# Designing a minibinder against the glycerol operon regulatory protein

Target sequence: MRSVDRAVSVLEILARLGEAGVTEIAVELGVHKSTAFRLLGVLENRGLVAQTKDRGKYHLGAGVLRLAGRRPCASTSRRRASRSAGSSPTSWVRR

Starting binder sequence: PPPDFDVPIDFNEEGMRAMRRLNRFVFRNLRLGRSRAEIRREFLRRFRRHFPGESEETGRAYFAGLVA

Structure prediction before any mutation:
């Protein structure tokens, strides 16, 4: 029970921060570093978190997208014609 | 088994690498269907090598939390 709460908290922390190291996560949870590392190991095994190439920081893994379910918003596009009104692609280039 | 058993283990860079390999070893062997007792025995043997200053009880607590 408490382990599930803590694991969910890890995911929420990473969603907020984008990425974080083991020490940051331990501070946020109020647990020892080894406890945080254990939780991250469990989550990593499930694909819910992943490490960057430098082994120092964790971020949400692709498993989170898989658990979010199906996202058919773009793959079932049968109406390109909705673009005929606004041909100017401006907003996505801004940053 | 207490779900929030905190076991302070000092991690330097080498310790973090060792613990990551131990985590991977455990989960890999669980996927292969090996018994938990076998996996725990090997885990504790490797844990003792990498963290000789830690007690076996510490290693058992960490393992229990990992596979819980």
């Amino acid at each position: 029970m408490r382990s599930v709460d803590r694991a969910v908290s890890v995911l929420e922390i990473l969603a907020r921060l984008g990425e974080a190291g083991v020490t940051e996560i331990a501070v946020e949870l109020g647990v020892h570093k080894s406890t945080a590392f254990r939780l991250l190991g469990v989550l990593e095994n499930r694909g819910l978190v992943a490490q960057t190439k430098d082994r120092g920081k964790y971020h949400l893994g692709a498993g989170v997208l898989r658990l979010a379910g199906r996202r058919p918003c773009a793959s079932t596009s049968r109406r390109r014609a909705s673009r005929s009104a606004g041909s100017s692609p401006t907003s996505w280039v801004r940053r | 088994p207490p779900p929030d058993f905190d076991v302070p283990i000092d991690f330097n860079e080498e310790g973090m690498r060792a613990m990551r390999r131990l985590n991977r070893f455990v989960f890999r062997n669980l996927r292969l269907g090996r018994s938990r007792a076998e996996i725990r025995r090997e885990f504790l043997r490797r844990f003792r090598r990498h963290f000789p200053g830690e007690s076996e009880e510490t290693g058992r607590a960490y393992f229990a939390g990992l596979v819980a």

All structures and binding outcomes here are computational predictions, and none has been measured.

## Y62Q

Y62Q is predicted to destabilize the complex. In the starting design, Tyr62 on the binder's third helix rests against the target's Arg38, whereas the glutamine variant cannot be placed on the target with confidence. An aromatic ring offers arginine a broad surface that a flexible amide probably cannot replace. The starting design stays.

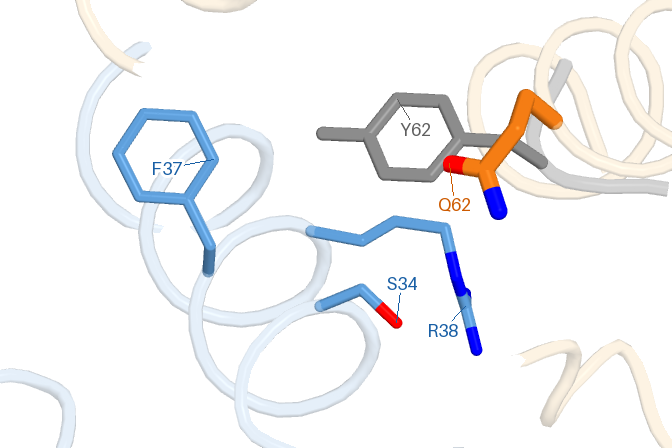
Y62Q near the target's Ser34, Phe37 and Arg38, with the old side chain in gray, the new one in orange and target residues in blue. The close-ups each come from a single predicted structure, whose polar contacts are dashed; the text follows the consensus of the predictions, so the two can differ.

## R31Q and Y62F

With R31Q and Y62F together, predicted binding deteriorates relative to the starting design. Arg31, on the binder's first helix, had hydrogen-bonded to the target's Asn45, and Tyr62 had lain against the target's Arg38. This variant has no reliable pose. Either the shorter side chain at 31 or the missing hydroxyl at 62 could be responsible, and both changes are dropped.

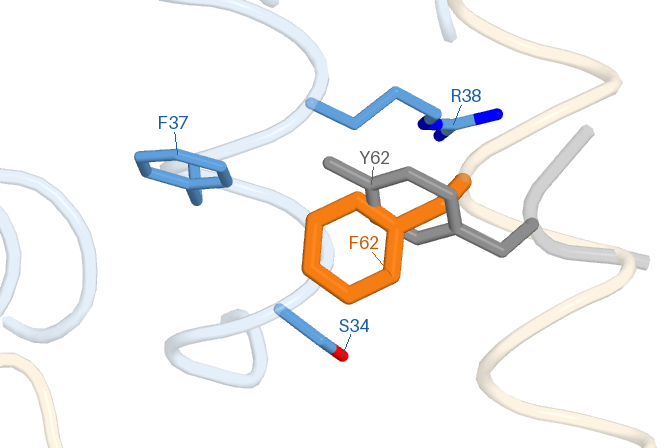
Y62F beside the target's Ser34, Phe37 and Arg38.

## P8Y

Honestly, P8Y looks like a wash in the prediction. Pro8, in the binder's N-terminal loop, leans on the target's His32, and tyrosine does the same. The larger ring apparently adds nothing useful, so proline stays.

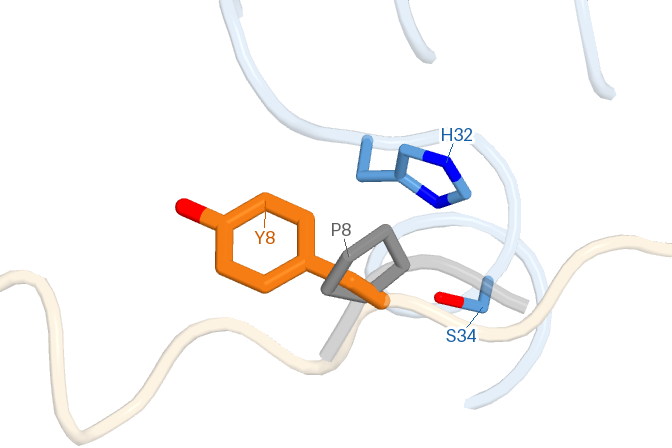
P8Y with the target's His32 and Ser34.

## N23Q

N23Q is predicted to stabilize the complex greatly. Asn23, on the binder's first helix, only grazes the target's Phe37 and Gly41. Glutamine is one methylene longer and settles against Phe37, so the extra reach plausibly fills a gap beside that ring.

Contacts shift elsewhere too. The binder's Asp6 gives up its salt bridge to the target's Arg6, but now touches the target's Val31 and hydrogen-bonds to the backbone of its His32. The binder's Asp10 also bonds to His32. Meanwhile, the binder's Ile9 stops packing against the target's Ser34, and its Gly65 loses a backbone hydrogen bond to the target's Arg38. This variant becomes the best design so far.

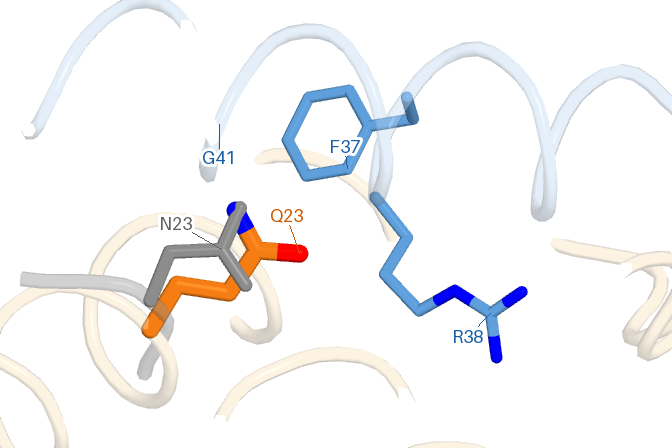
N23Q among the target's Phe37, Arg38 and Gly41.

## V7W

For V7W, predicted binding falls below the best design so far. The backbone of Val7, in the binder's loop, hydrogen-bonds to the target's Ser34 and Thr35, while tryptophan hardly reaches Ser34. The binder's Asp6 regains its salt bridge to the target's Arg6, but the loop loses hydrogen bonds to the target's His32 and Arg38. The bulky indole probably pushes this stretch of backbone out of position. Valine stays.

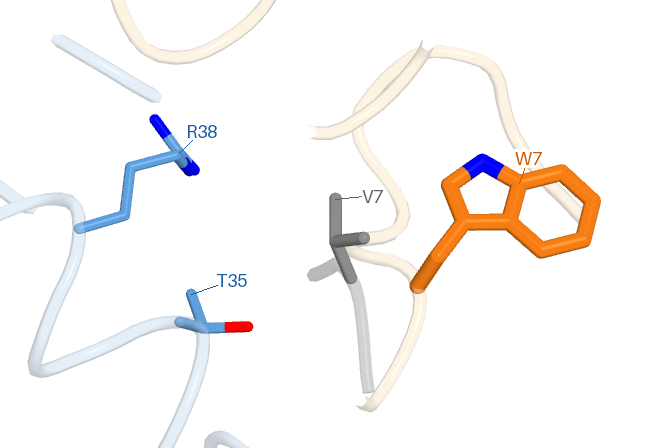
V7W near the target's Thr35 and Arg38.

## E38A

The E38A variant looks much the same in predicted binding. The binder's Glu38 lies on its second helix and has no lasting contact with the target, nor does alanine. Removing this charge appears immaterial to the interface, and the change is not kept.

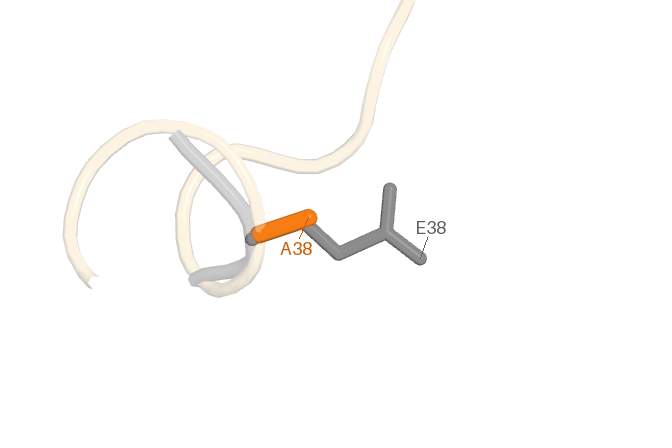
E38A, with no target residue close enough to be drawn.

## D10N and M16G

Together, D10N and M16G are predicted to destabilize the complex. In the binder's loop, Asn10 keeps the hydrogen bond that Asp10 makes to the target's His32. On the first helix, Met16 had covered part of the target's Phe37, which glycine scarcely touches. New bonds from the binder's Tyr62 to the target backbone at Ser34 and Arg38 do not compensate. Lost packing and glycine's poor helix propensity make M16G the likelier cause, though this pair cannot establish that. Neither change is kept.

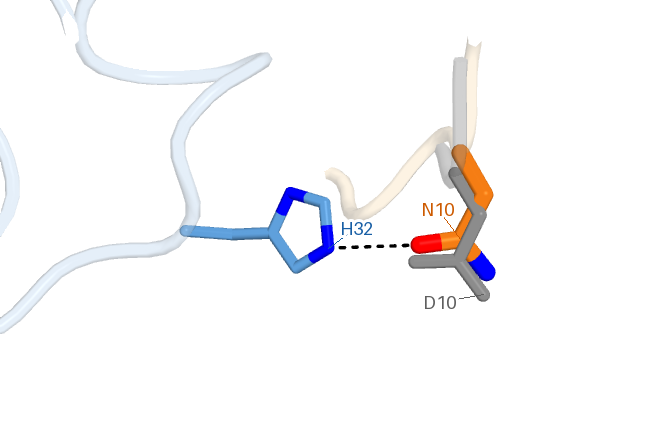
D10N next to the target's His32.

## I9A

With I9A, predicted binding deteriorates sharply. Ile9, in the binder's loop, hydrogen-bonds through its backbone to the target's Ser34, and the alanine variant has no trustworthy pose. Alanine has the same backbone groups, so that bond alone does not explain the result. The branched side chain may hold the loop in shape. Isoleucine stays.

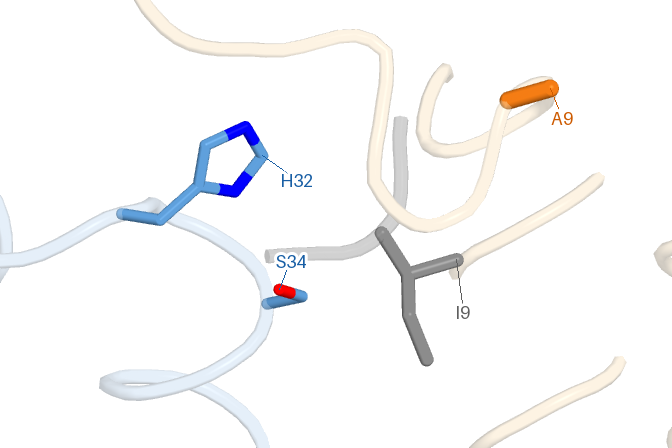
I9A laid onto the earlier design's pose, with the target's His32 and Ser34.

## F5Q and Y62T

The F5Q and Y62T variant looks like a large step backward in predicted binding. Phe5, in the binder's loop, nestles against the target's Ser3, Arg6 and Val31, with backbone hydrogen bonds to its Thr35 and Arg38. The binder's Tyr62 lies against the target's Ser34 and Arg38. With both rings replaced by smaller polar groups, the placement becomes uncertain. The loss cannot be divided between the changes here, and both are dropped.

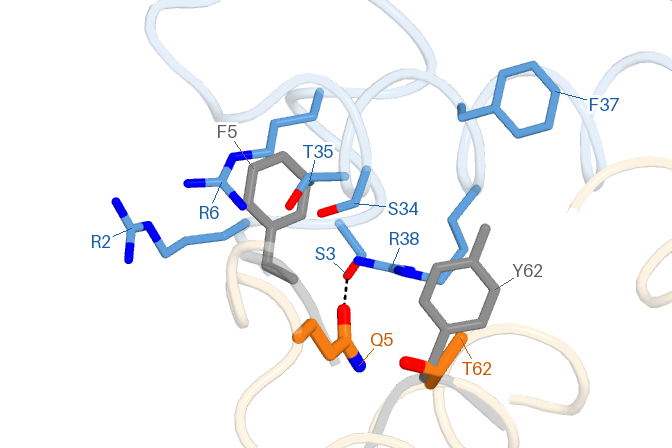
F5Q and Y62T with the target's Arg2, Ser3, Arg6, Ser34, Thr35, Phe37 and Arg38.

## R20S

R20S leaves the predicted stability of the complex about unchanged. Arg20, on the binder's first helix, lies against the target's Phe37, and serine is almost out of reach of it. Arginine's packing therefore seems to contribute little, perhaps because the binder's Met16, Met19 and Gln23 also meet that ring. The change is not adopted.

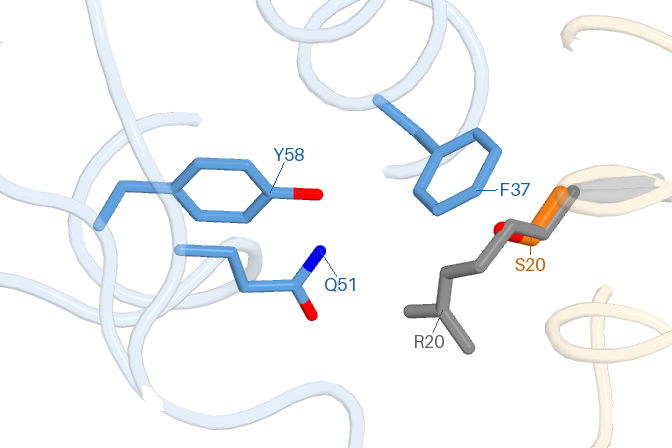
R20S near the target's Phe37, Gln51 and Tyr58.

## Y62I

For Y62I, predicted binding drops far below the best design so far. The binder's Tyr62 had rested on the target's Ser34 and Arg38, and with isoleucine no dependable arrangement emerges. Hydrophobicity alone seems insufficient, as a short, branched side chain lacks tyrosine's reach, flat face and hydroxyl. Tyrosine stays.

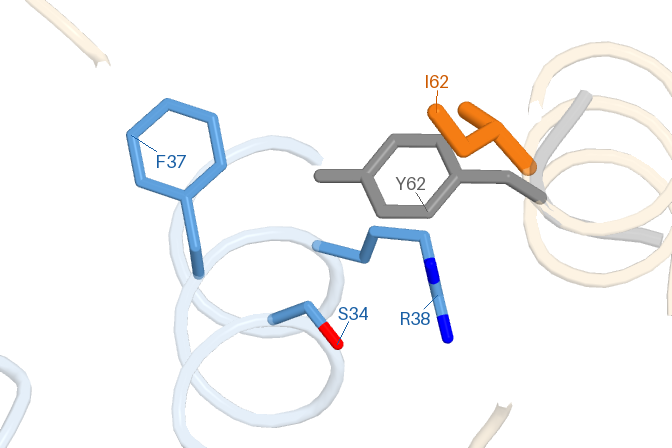
Y62I beside the target's Ser34, Phe37 and Arg38.

## D10N

On its own, D10N looks like a wash in the prediction. Asparagine in the binder's loop preserves the hydrogen bond to the target's His32, which apparently needs no negative charge. The binder's Arg17 comes close to the target's like-charged Arg55 without evident cost. This result points further toward M16G as the problem in the earlier pair. Asp10 stays.

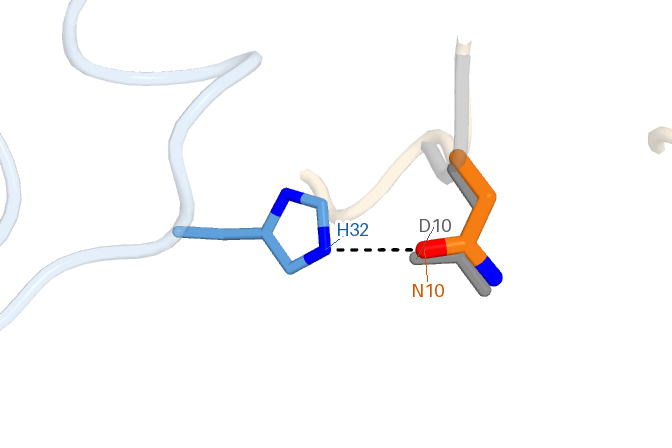
D10N and the target's His32.

## Y62T

Y62T alone is predicted to destabilize the complex severely. The packing of the binder's Tyr62 against the target's Ser34 and Arg38 gives way to an unresolved pose. Threonine has a hydroxyl, but is probably too short to stand in for tyrosine. This change suffices for a loss like that seen alongside F5Q, so the effect of F5Q remains unknown. It is not kept.

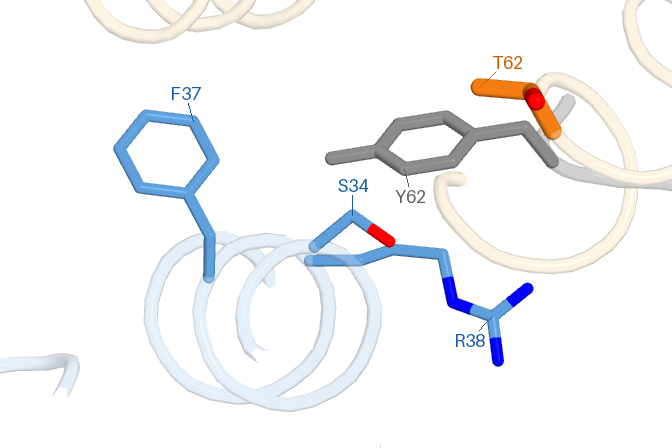
Y62T laid onto the earlier design's pose, with the target's Ser34, Phe37 and Arg38.

## R20K and L66F

With R20K and L66F, predicted binding deteriorates steeply. The binder's Arg20 had touched the target's Phe37, and Leu66, on the third helix, had fitted against the target's Arg38. The variant cannot be positioned reliably. Since position 20 tolerates even serine, crowding by the rigid phenylalanine at 66 is the more plausible cause, although it is not tested alone. Both changes are dropped.

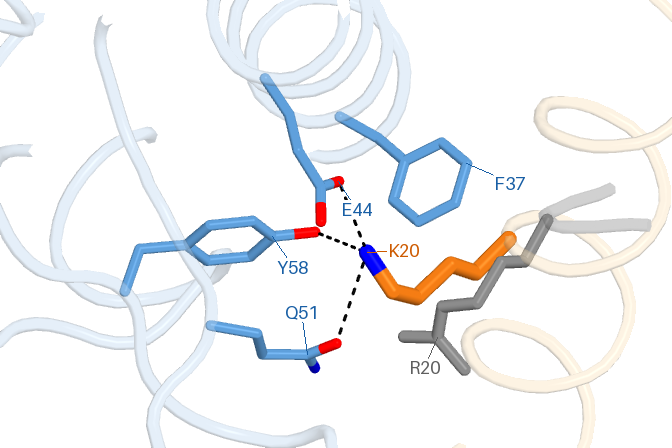
R20K near the target's Phe37, Glu44, Gln51 and Tyr58.

## Y62R

Honestly, Y62R looks like a major setback for predicted binding. The binder's Arg62 still touches the target's Ser34 and hydrogen-bonds to its backbone, but loses tyrosine's contact with the target's Arg38. The binder's Asp6 swings into a salt bridge with Arg38, giving up hydrogen bonds to the target's His32 and Thr35. A positive side chain is probably a poor neighbor for Arg38, and it also lacks the aromatic face. Tyrosine stays.

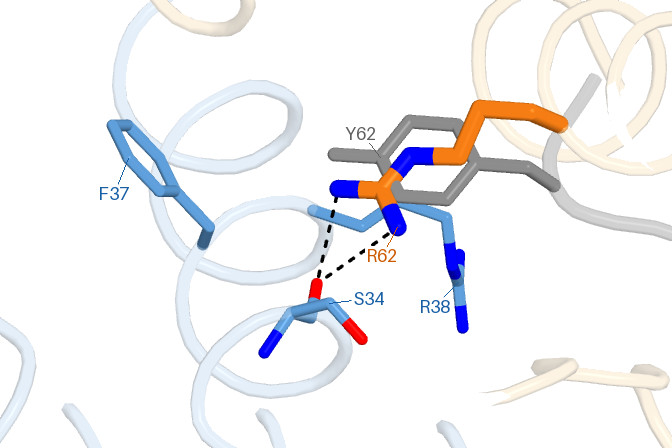
Y62R with the target's Ser34, Phe37 and Arg38.

## F11L and R20K

F11L and R20K together are predicted to stabilize the complex. In the binder's loop, Leu11 keeps Phe11's packing against the target's Ser34 and Phe37 and adds a backbone hydrogen bond to its Lys33. Where the binder's Arg20 merely lay against Phe37, Lys20 forms a salt bridge with the target's Glu44 and hydrogen-bonds to its Gln51 and Tyr58. The binder's Gly65 recovers its bond to the target's Arg38, while its Asp6 and Asp10 let go of the target's His32.

The smaller leucine may let the loop sit closer, and lysine's amine appears to suit this polar patch, but neither can be credited separately. Lysine's presence here also strengthens the suspicion against L66F. Both changes enter the best design so far.

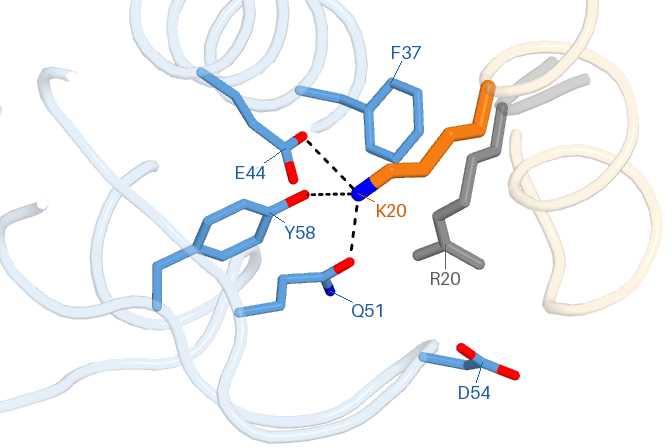
R20K among the target's Phe37, Glu44, Gln51, Asp54 and Tyr58.

## L22M

For L22M, predicted binding holds about level with the best design so far. Neither leucine nor methionine at this position on the binder's first helix stays in touch with the target. The binder's Asp6 regains its bond to the backbone of the target's His32, with no clear benefit. Leucine stays.

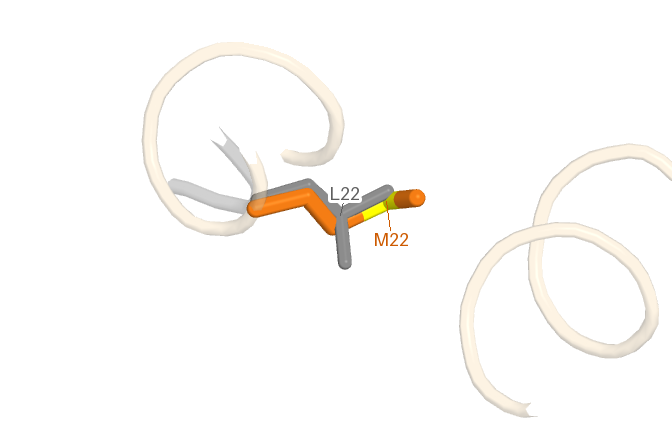
L22M, with no target residue near enough to be shown.

## A61I

A61I looks like an improvement in predicted binding. Neither alanine nor isoleucine at this spot on the binder's third helix makes a steady target contact. Elsewhere, the binder's Asp4 gains a backbone hydrogen bond to the target's Arg38, and its Asp6 forms salt bridges with the target's Arg6 and Arg38. The binder's Lys20 loses its bond to the target's Gln51. The effect seems indirect, perhaps through firmer packing within the binder next to Tyr62. This variant becomes the best design so far.

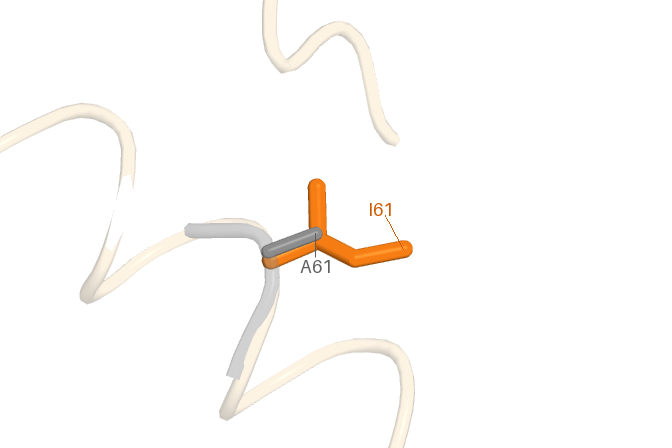
A61I, with no target residue within drawing distance.

## P8E

P8E leaves the predicted complex about as stable as before. Glutamate in the binder's loop rests against the target's His32, just as proline does. Together with P8Y, this suggests that the contact accepts quite different side chains. Proline stays.

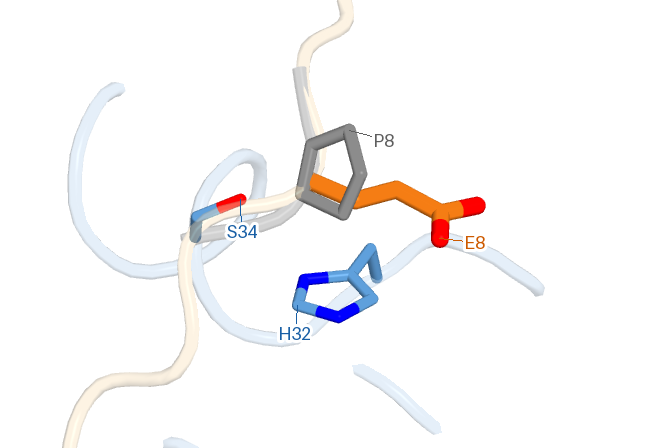
P8E next to the target's His32 and Ser34.

## The final design

The best design overall carries F11L, R20K, N23Q and A61I. It is predicted to bind far better than the starting design, and its interface is modelled with confidence.

Final sequence: PPPDFDVPIDLNEEGMRAMKRLQRFVFRNLRLGRSRAEIRREFLRRFRRHFPGESEETGRIYFAGLVA

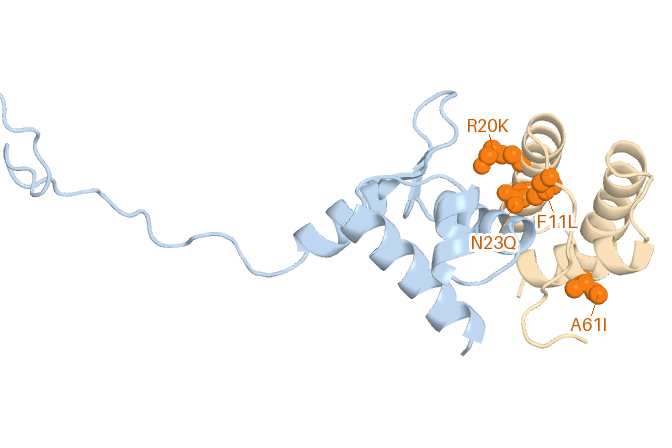
The whole final complex, with the target in pale blue, the binder in pale orange and the side chains that differ from the start as orange spheres.

## What this target wants

The predictions favor a binder that covers the target's helix from Lys33 to Asn45, especially Ser34, Phe37 and Arg38. Around Phe37, they favor flexible, nonpolar side chains at binder positions 11, 16 and 19, with the reach of glutamine at 23. In the favored model, the binder's Lys20 pairs with the target's Glu44 and Tyr58. Its Phe27 covers the target's Gly41, Val42 and Asn45, and its Arg31 bonds to Asn45, though neither is tested alone.

Beside the target's Arg38, the predictions favor Tyr62, supported by Leu66 and the backbone of Gly65. Glutamine, isoleucine, threonine and arginine at 62 all weaken predicted binding, as does phenylalanine when paired with R31Q. Isoleucine at 61 appears to help without a steady target contact.

In the binder's loop, the favored arrangement has the backbones of Val7, Ile9 and Leu11 bonding to the target's Lys33 and Ser34, and an acidic Asp6 meeting the target's Arg6 and Arg38. The predictions argue against tryptophan at 7 and alanine at 9 and, less directly, against glycine at 16 and phenylalanine at 66. Binder positions 8, 10, 22 and 38 tolerate the changes tried but gain nothing from them.